User: Here are the two sequences.
The target, 4a-hydroxytetrahydrobiopterin dehydratase from Piscirickettsiaceae: MTLSDNSPWKVKQRPASMEAKFIFDSYEQLRTFLDDVAEQAEALSHHPNVSFGRDYASLVIYSQDGELTDLDYQLAERIEAGFQKVQQG
The starting nanobody: EVQLVESGGGLVQAGGSLGLSCSASGLIFAFYDMGWYRQAPGKQREFVARIGYRGSLNYADTVKGRFTISRDNAKNTVYLQMNSLKPEDTAVYYCSSSLSDLFEYWGQGTLVTVSS

The two are predicted to dock like this:
């Protein structure tokens, strides 16, 4: 389980987590992205901490187990895929 | 902190009209879907109306044609105009805001009593 070299996710310790900030050209992109985040979180039963402003969303995935697991990386990949999708629009 | 504050509740006779408003603070109002729910004593809270961030409208079947939800993003306010009120509309009315199932906030509620 590894992140690509261009991944927006930064791995942190204390606590074990993954953090990313996503920048958007419009509120429409931001809202569509957040809708997808909610869908992916529900599908994996793993929910990130989310904050946002007028053109960004900041997400933190906290490990459920004290260490990062495949589930954490799966959620991160799905969220990044959702970001790439709204960038195409 | 996010606050939703309802106003406009009161006592009204059946067949009458009443307008509710809900002022929001601490959030980017234009980004949120806004809604009204109600709870009569001893009953579950039930959906009344919702207005999406783009203006889409949804109403419970029991209020269609009688209630109108609207919003004013410049005033950070959502409204519920209630016409042809019936005793069964008696409830505490709650304002809600939500974004993408990720954020949800509730007001304290305002009491509407419809007398026969």
């Amino acid at each position: 389980m590894t992140l690509s070299d261009n991944s927006p996710w930064k791995v942190k310790q204390r606590p074990a987590s993954m953090e990313a900030k996503f920048i958007f050209d419009s509120y429409e992109q931001l809202r569509t992205f957040l809708d997808d985040v909610a869908e992916q979180a529900e599908a994996l039963s793993h929910h990130p901490n989310v904050s946002f402003g007028r053109d960004y969303a900041s997400l933190v995935i906290y490990s459920q187990d004290g260490e990062l697991t495949d589930l954490d990386y799966q959620l991160a990949e799905r969220i990044e895929a959702g970001f790439q999708k709204v960038q195409q629009g | 902190e996010v606050q939703l504050v309802e106003s406009g509740g009161g006592l009204v006779q059946a067949g009458g009209s009443l307008g509710l408003s809900c002022s929001a603070s601490g959030l980017i109002f234009a980004f949120y879907d806004m809604g009204w729910y109600r709870q009569a004593p001893g009953k579950q809270r039930e959906f009344v109306a919702r207005i999406g961030y783009r203006g889409s409208l949804n109403y419970a079947d029991t209020v269609k044609g009688r209630f109108t939800i609207s919003r004013d993003n410049a005033k950070n306010t959502v409204y519920l105009q209630m016409n042809s009120l019936k005793p069964e509309d008696t409830a505490v009315y709650y304002c809600s805001s939500s974004l993408s199932d990720l954020f949800e906030y509730w007001g304290q509620g305002t009491l509407v009593t419809v007398s026969s």
Where do they meet?

Advisor: The site spans the target's helical residues Y27, E28, R31, T32, L34, D35 and A38, strand residues V50, F52 and G53, and loop residue R54. Numbering runs sequentially along each chain, not by an antibody scheme. All structures and binding outcomes here are a model's in silico predictions, not measurements.

User: Each trial mutates the best nanobody so far, the parent sequence. What do Y53->S and F103->R do?

Advisor: Y53 in CDR2 rests against target Y27 and R31, and F103 in CDR3 against target V50 and F52. The pair is predicted to weaken binding sharply, and no reliable pose emerges. Serine gives up a ring and arginine brings charge to a hydrophobic patch, so either could be responsible.

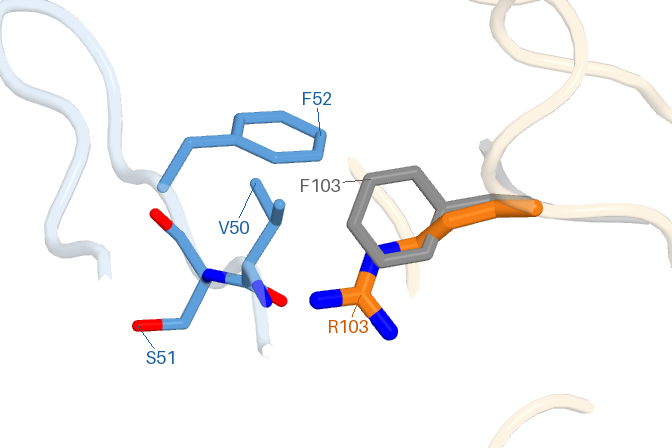
F103->R is overlaid on the parent pose near target V50, S51 and F52, with the old side chain gray, the new one orange and target residues blue. Here and below, any dashes link polar atoms that lie close in one sampled model; a bond that most other predictions lack is treated as absent in the text.

User: What about A30->G with D33->G in CDR1?

Advisor: A30 only grazes target Y27, while D33 forms a salt bridge with target R31. This variant underperforms badly in silico, with no dependable placement. Losing the bridge is a likely cause, though two glycines may also loosen the loop.

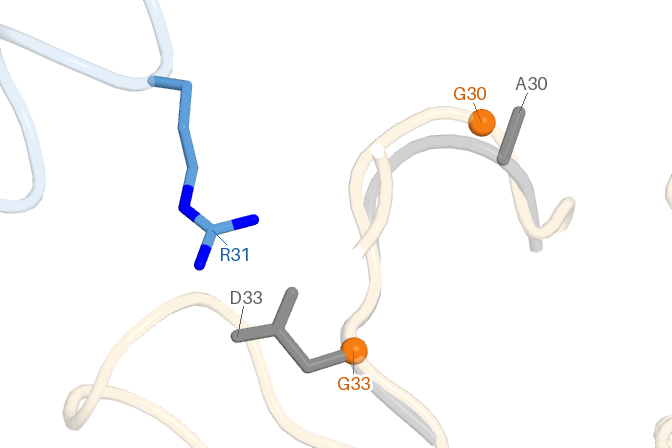
A30->G and D33->G are overlaid on the parent pose by target R31.

User: And Y32->S with S100->G?

Advisor: Y32 in CDR1 leans on target F52. S100 in CDR3 hydrogen bonds to target R31 and D35, including the D35 backbone, and touches L34. Predicted binding weakens, and the pose is uncertain. Both side chains shrink, probably costing aromatic packing and hydrogen bonds.

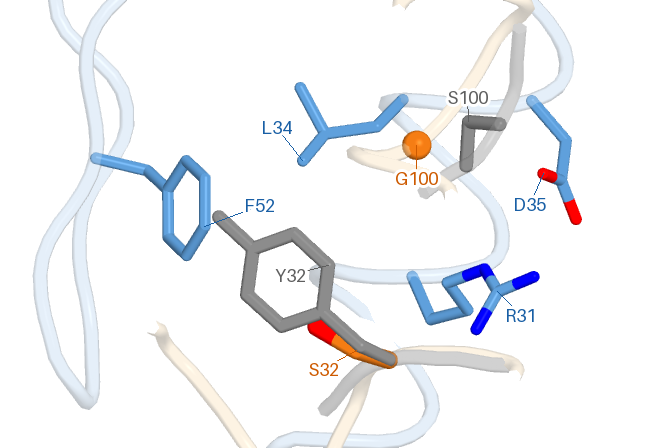
S100->G and Y32->S are superimposed on the parent pose with target R31, L34, D35 and F52.

User: How does I28->D fare with S100->A?

Advisor: I28 in CDR1 touches target G53, and S100 bonds to target R31 and D35. The variant underperforms in silico and cannot be placed reliably. Alanine lacks the hydroxyl, and aspartate may be costly to shield from water against the strand.

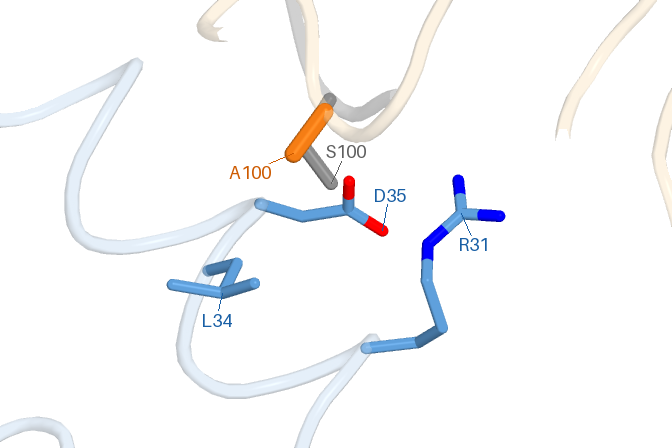
S100->A appears with target R31, L34 and D35.

User: Suppose the mutations are Y32->M and S100->Y?

Advisor: These again replace the ring on target F52 and the serine beside target D35. Binding is predicted to weaken greatly, with no trustworthy pose. Methionine may be a poor substitute for a flat ring, or tyrosine may crowd the helix.

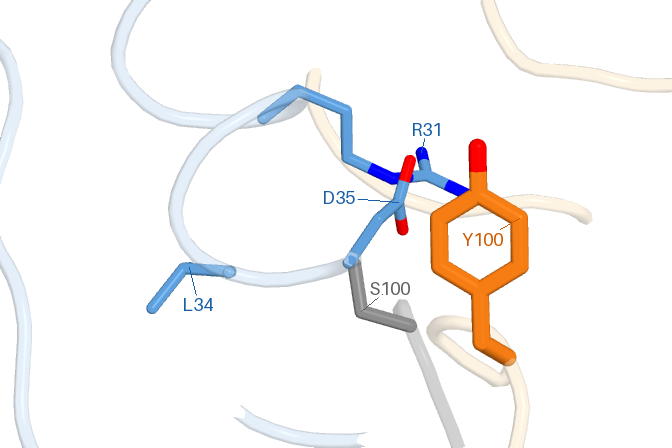
S100->Y is set on the parent pose beside target R31, L34 and D35.

User: What happens with F31->W and L99->M?

Advisor: F31 in CDR1 contacts target Y27, L30, F52 and R54, and makes a backbone hydrogen bond with target R31. L99 in CDR3 sits against target R31, L34 and F52. The pair is predicted to weaken binding, leaving the geometry unresolved. Both stay hydrophobic, so shape may matter here as well as chemistry.

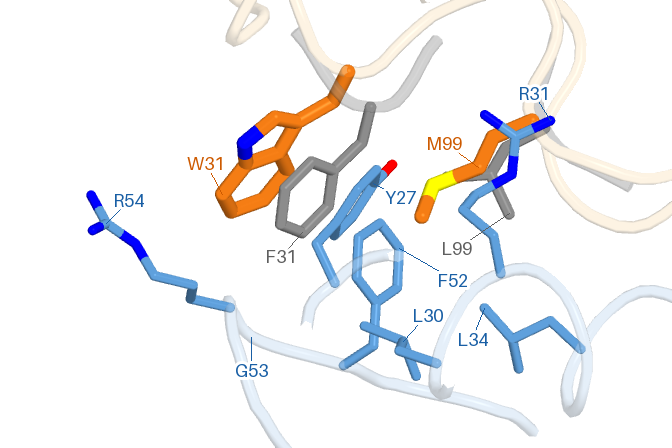
F31->W and L99->M are shown among target Y27, L30, R31, L34 and F52.

User: And L102->Y with F103->Y in CDR3?

Advisor: L102 covers target L34 and A38, while F103 covers target V50 and F52. This design underperforms in silico, without a convincing pose. The nonpolar surface may offer the new hydroxyls no partners, and 102 also gains bulk.

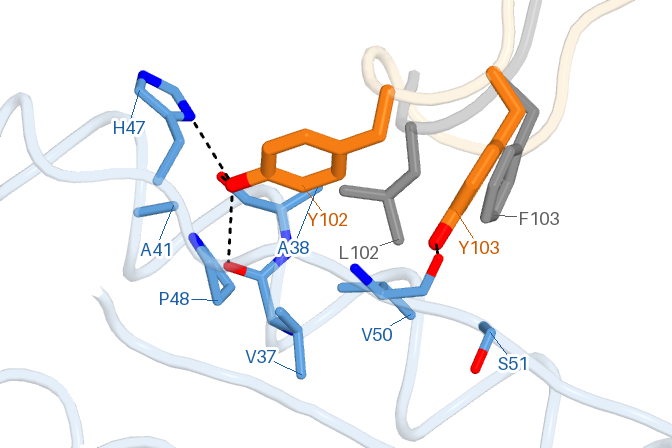
L102->Y and F103->Y are drawn near target V37, A38, H47 and V50.

User: What do F31->L and S100->K do?

Advisor: F31 lies among target Y27, L30, F52 and R54, and S100 bonds to target R31 and D35. The pair is predicted to strengthen binding greatly, and this becomes the parent sequence.

L31 keeps target Y27, F52 and the backbone bond, but leaves L30 and R54. K100 trades the serine's hydrogen bonds for packing on target D35 and A38. Binder I28 gains target Y27 and F52, and binder A30 settles against Y27, while binder Y53 loses it. A smaller residue at 31 may let CDR1 sit closer, and lysine may suit the acidic D35, though no salt bridge appears. Neither mutation can be credited alone.

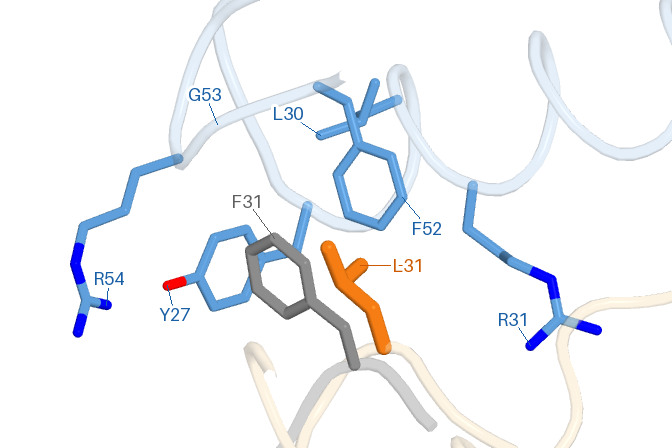
F31->L is shown with target Y27, L30, R31, F52, G53 and R54.

User: On that parent, what about Y53->D and S98->P?

Advisor: Y53 now rests only on target R31, and S98 in CDR3 has no lasting contact. Predicted binding weakens steeply, and no pose is credible. Aspartate could attract the arginine but loses the ring's broad face, and proline may distort CDR3.

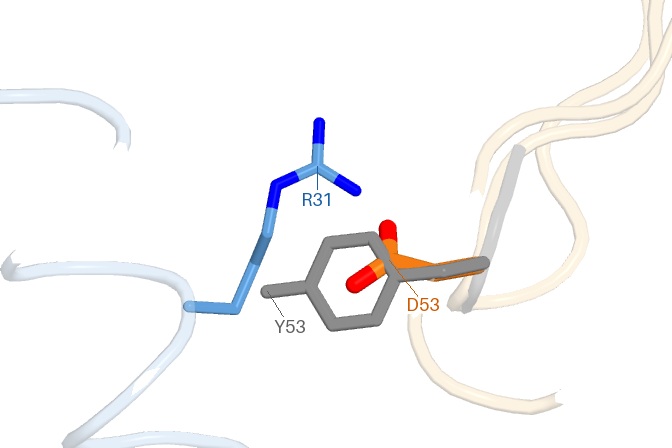
Y53->D is overlaid on the parent pose next to target R31.

User: How about D33->K and L102->K?

Advisor: D33 pairs with target R31, and L102 lies over target L34 and A38. The variant underperforms heavily in silico, with no settled position. One lysine probably repels the arginine, while the other puts charge on a nonpolar patch.

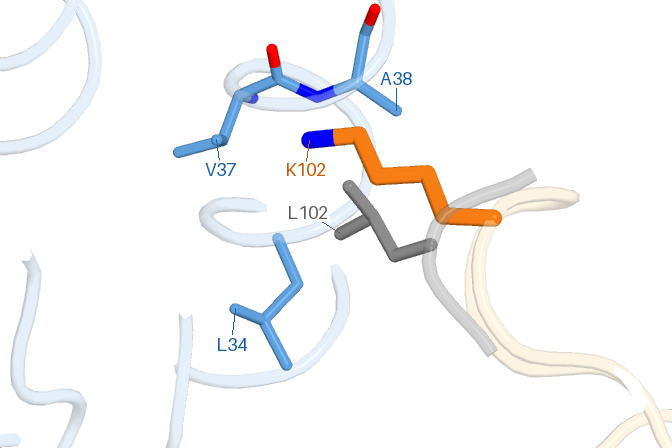
L102->K is placed on the parent pose near target L34, V37 and A38.

User: And L31->Q with L102->I?

Advisor: L31 nestles against target Y27 and F52, and L102 against target L34 and A38. A large weakening of binding is predicted, and the complex is poorly defined. A polar amide may suit the two rings badly, though isoleucine's different branching could also matter.

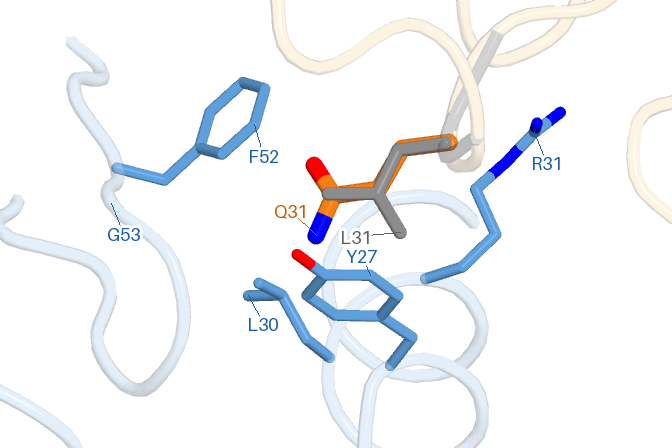
L31->Q is superimposed on the parent pose among target Y27, L30, R31 and F52.

User: What comes of D33->W and D101->H?

Advisor: D33 bridges to target R31, whereas D101 in CDR3 sits near the similarly charged target E42. This pair underperforms by a wide margin in silico, and the model cannot place it reliably. Any relief of repulsion at 101 is presumably outweighed by the lost bridge or the added bulk.

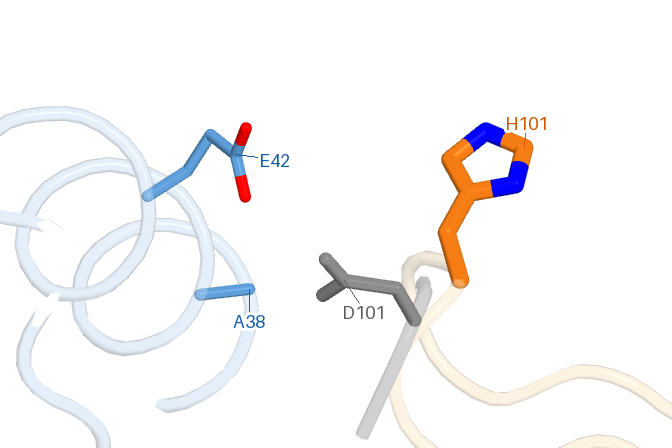
D101->H is overlaid on the parent pose with target A38 and E42.

User: And L102->N with F103->H?

Advisor: The original residues cover target L34, A38, V50 and F52. The mutations are predicted to weaken binding severely, leaving no clear pose. Both are more polar, which likely undermines the hydrophobic contact spanning helix and strand.

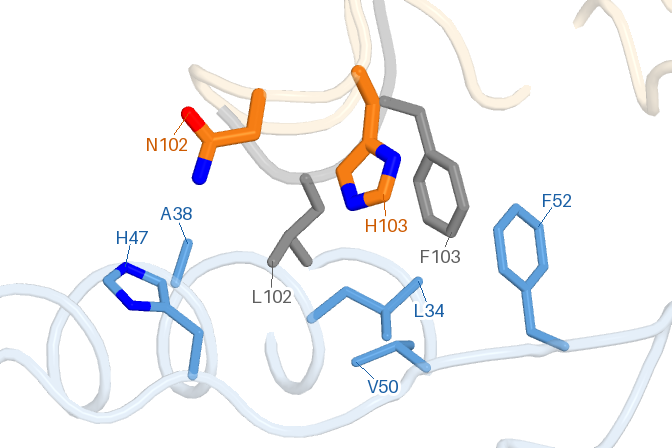
F103->H and L102->N are set on the parent pose near target L34, A38, H47, V50 and F52.

User: How do L31->E and K100->H fare?

Advisor: L31 touches target Y27 and F52, and K100 runs along target D35 and A38. In silico the variant underperforms by far, with its placement in doubt. Burying glutamate against aromatic rings is probably costly, and histidine lacks lysine's reach and steady charge.

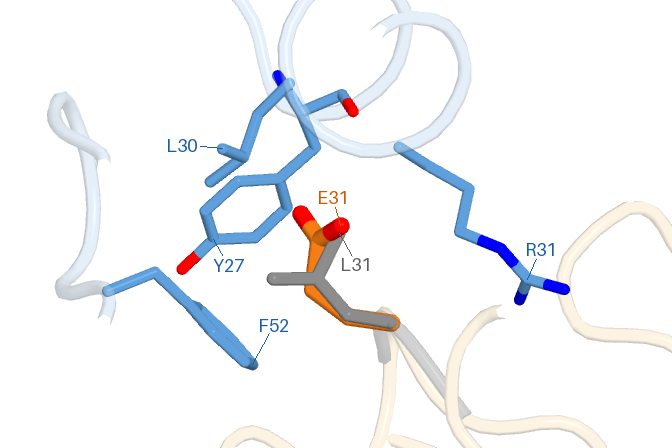
L31->E is placed on the parent pose among target Y27, L30, R31 and F52.

User: What about L31->V with Y53->R?

Advisor: L31 meets target Y27 and F52, and Y53 lies against target R31. Binding is predicted to weaken drastically, and no firm pose results. The new arginine may repel the target's, but this trial cannot separate that from shortening residue 31.

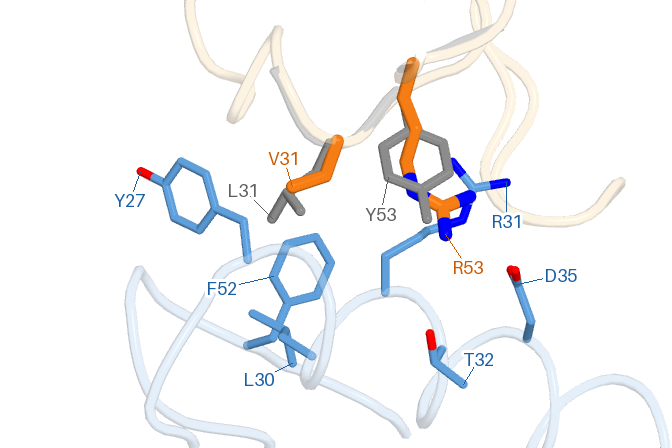
L31->V and Y53->R are overlaid on the parent pose with target Y27, R31, T32, D35 and F52.

User: And I28->F with Y32->A?

Advisor: I28 now contacts target Y27, F52, G53 and R54, and Y32 also contacts F52. The design underperforms greatly in silico. The pose shifts: F28 keeps the other contacts but loses F52, A32 touches nothing consistently, and binder F103 leaves target V50. This suggests that packing around target F52 helps hold both loops in place.

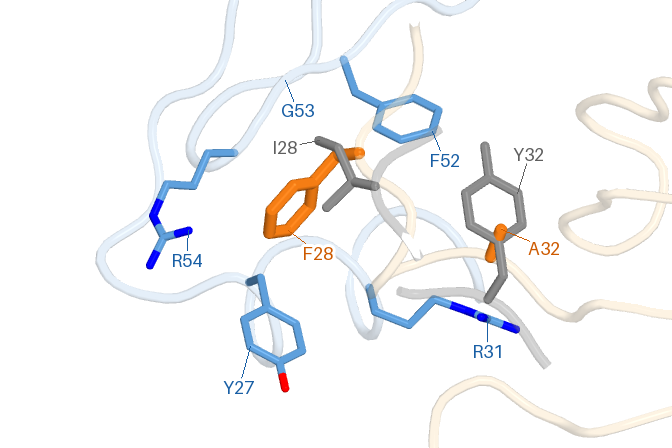
I28->F and Y32->A appear with target Y27, R31, F52, G53 and R54.

User: What do L31->V and D101->Y do?

Advisor: L31 sits against target Y27 and F52, and D101 is near the negative charge of target E42. This variant outperforms the parent sequence in silico and replaces it. V31 keeps both ring contacts and the backbone bond to target R31. Y101 makes no persistent contact, so the gain may come from removing repulsion, though valine could contribute. Since valine is tolerated here, Y53->R looks the likelier cause of the earlier loss.

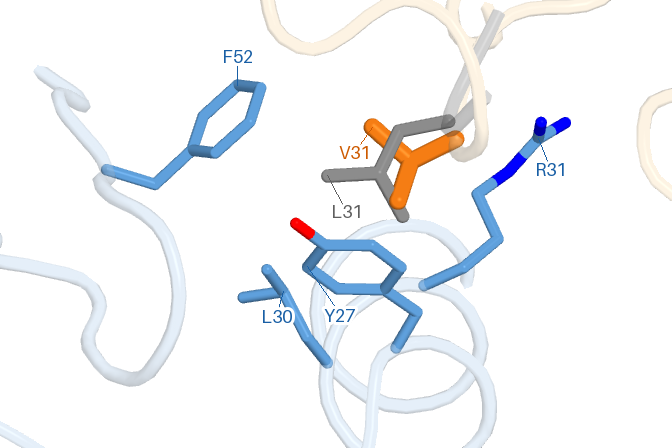
L31->V is drawn with target Y27, L30, R31 and F52.

User: From there, what about V31->Y and K100->S?

Advisor: V31 touches target Y27 and F52, and K100 touches target D35 and A38. The pair is predicted to weaken binding substantially. Y31 adds contact with target R54 and a backbone bond with Y27, S100 touches target L34 and hydrogen bonds to D35, and binder Y53 regains Y27. However, binder I28 loses target Y27, F52 and G53. As in the starting design, a ring at 31 may hold I28 away, although losing lysine could also matter.

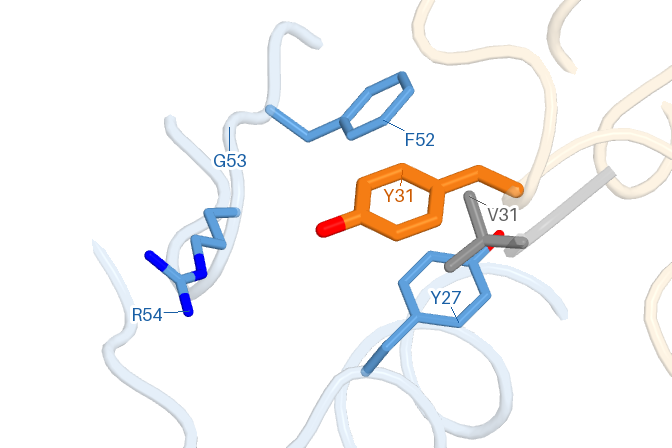
V31->Y is shown with target Y27, F52, G53 and R54.

User: Which design is best overall?

Advisor: The one carrying F31->V, S100->K and D101->Y. It far outperforms the start in silico, with a moderately confident interface.
Its sequence is: EVQLVESGGGLVQAGGSLGLSCSASGLIFAVYDMGWYRQAPGKQREFVARIGYRGSLNYADTVKGRFTISRDNAKNTVYLQMNSLKPEDTAVYYCSSSLKYLFEYWGQGTLVTVSS

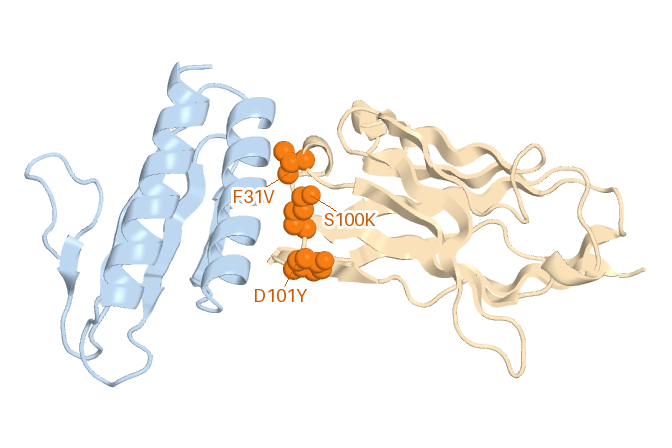
The whole final complex shows the target in pale blue, the binder in pale orange and side chains that differ from the start as orange spheres.

User: So what does this target want from a binder?

Advisor: The predictions favor hydrophobic cover across its helix and strand. Target Y27 and F52 suit a compact aliphatic residue at binder 31, valine or leucine, flanked by I28 and Y32. Binder L99, L102 and F103 extend that cover over target L34, A38, V50 and F52.

Around this core, the best design pairs binder D33 with target R31, rests binder Y53 on that same arginine, and bridges binder R54 to target E28. Lysine at binder 100 along target D35 and an uncharged residue at 101 near target E42 are also favored.

The predictions disfavor bulky or polar residues at binder 31, polar or charged ones at 102 and 103, and giving up D33 or the rings at 32 and 53. Because every trial changes two positions, these preferences remain inferences.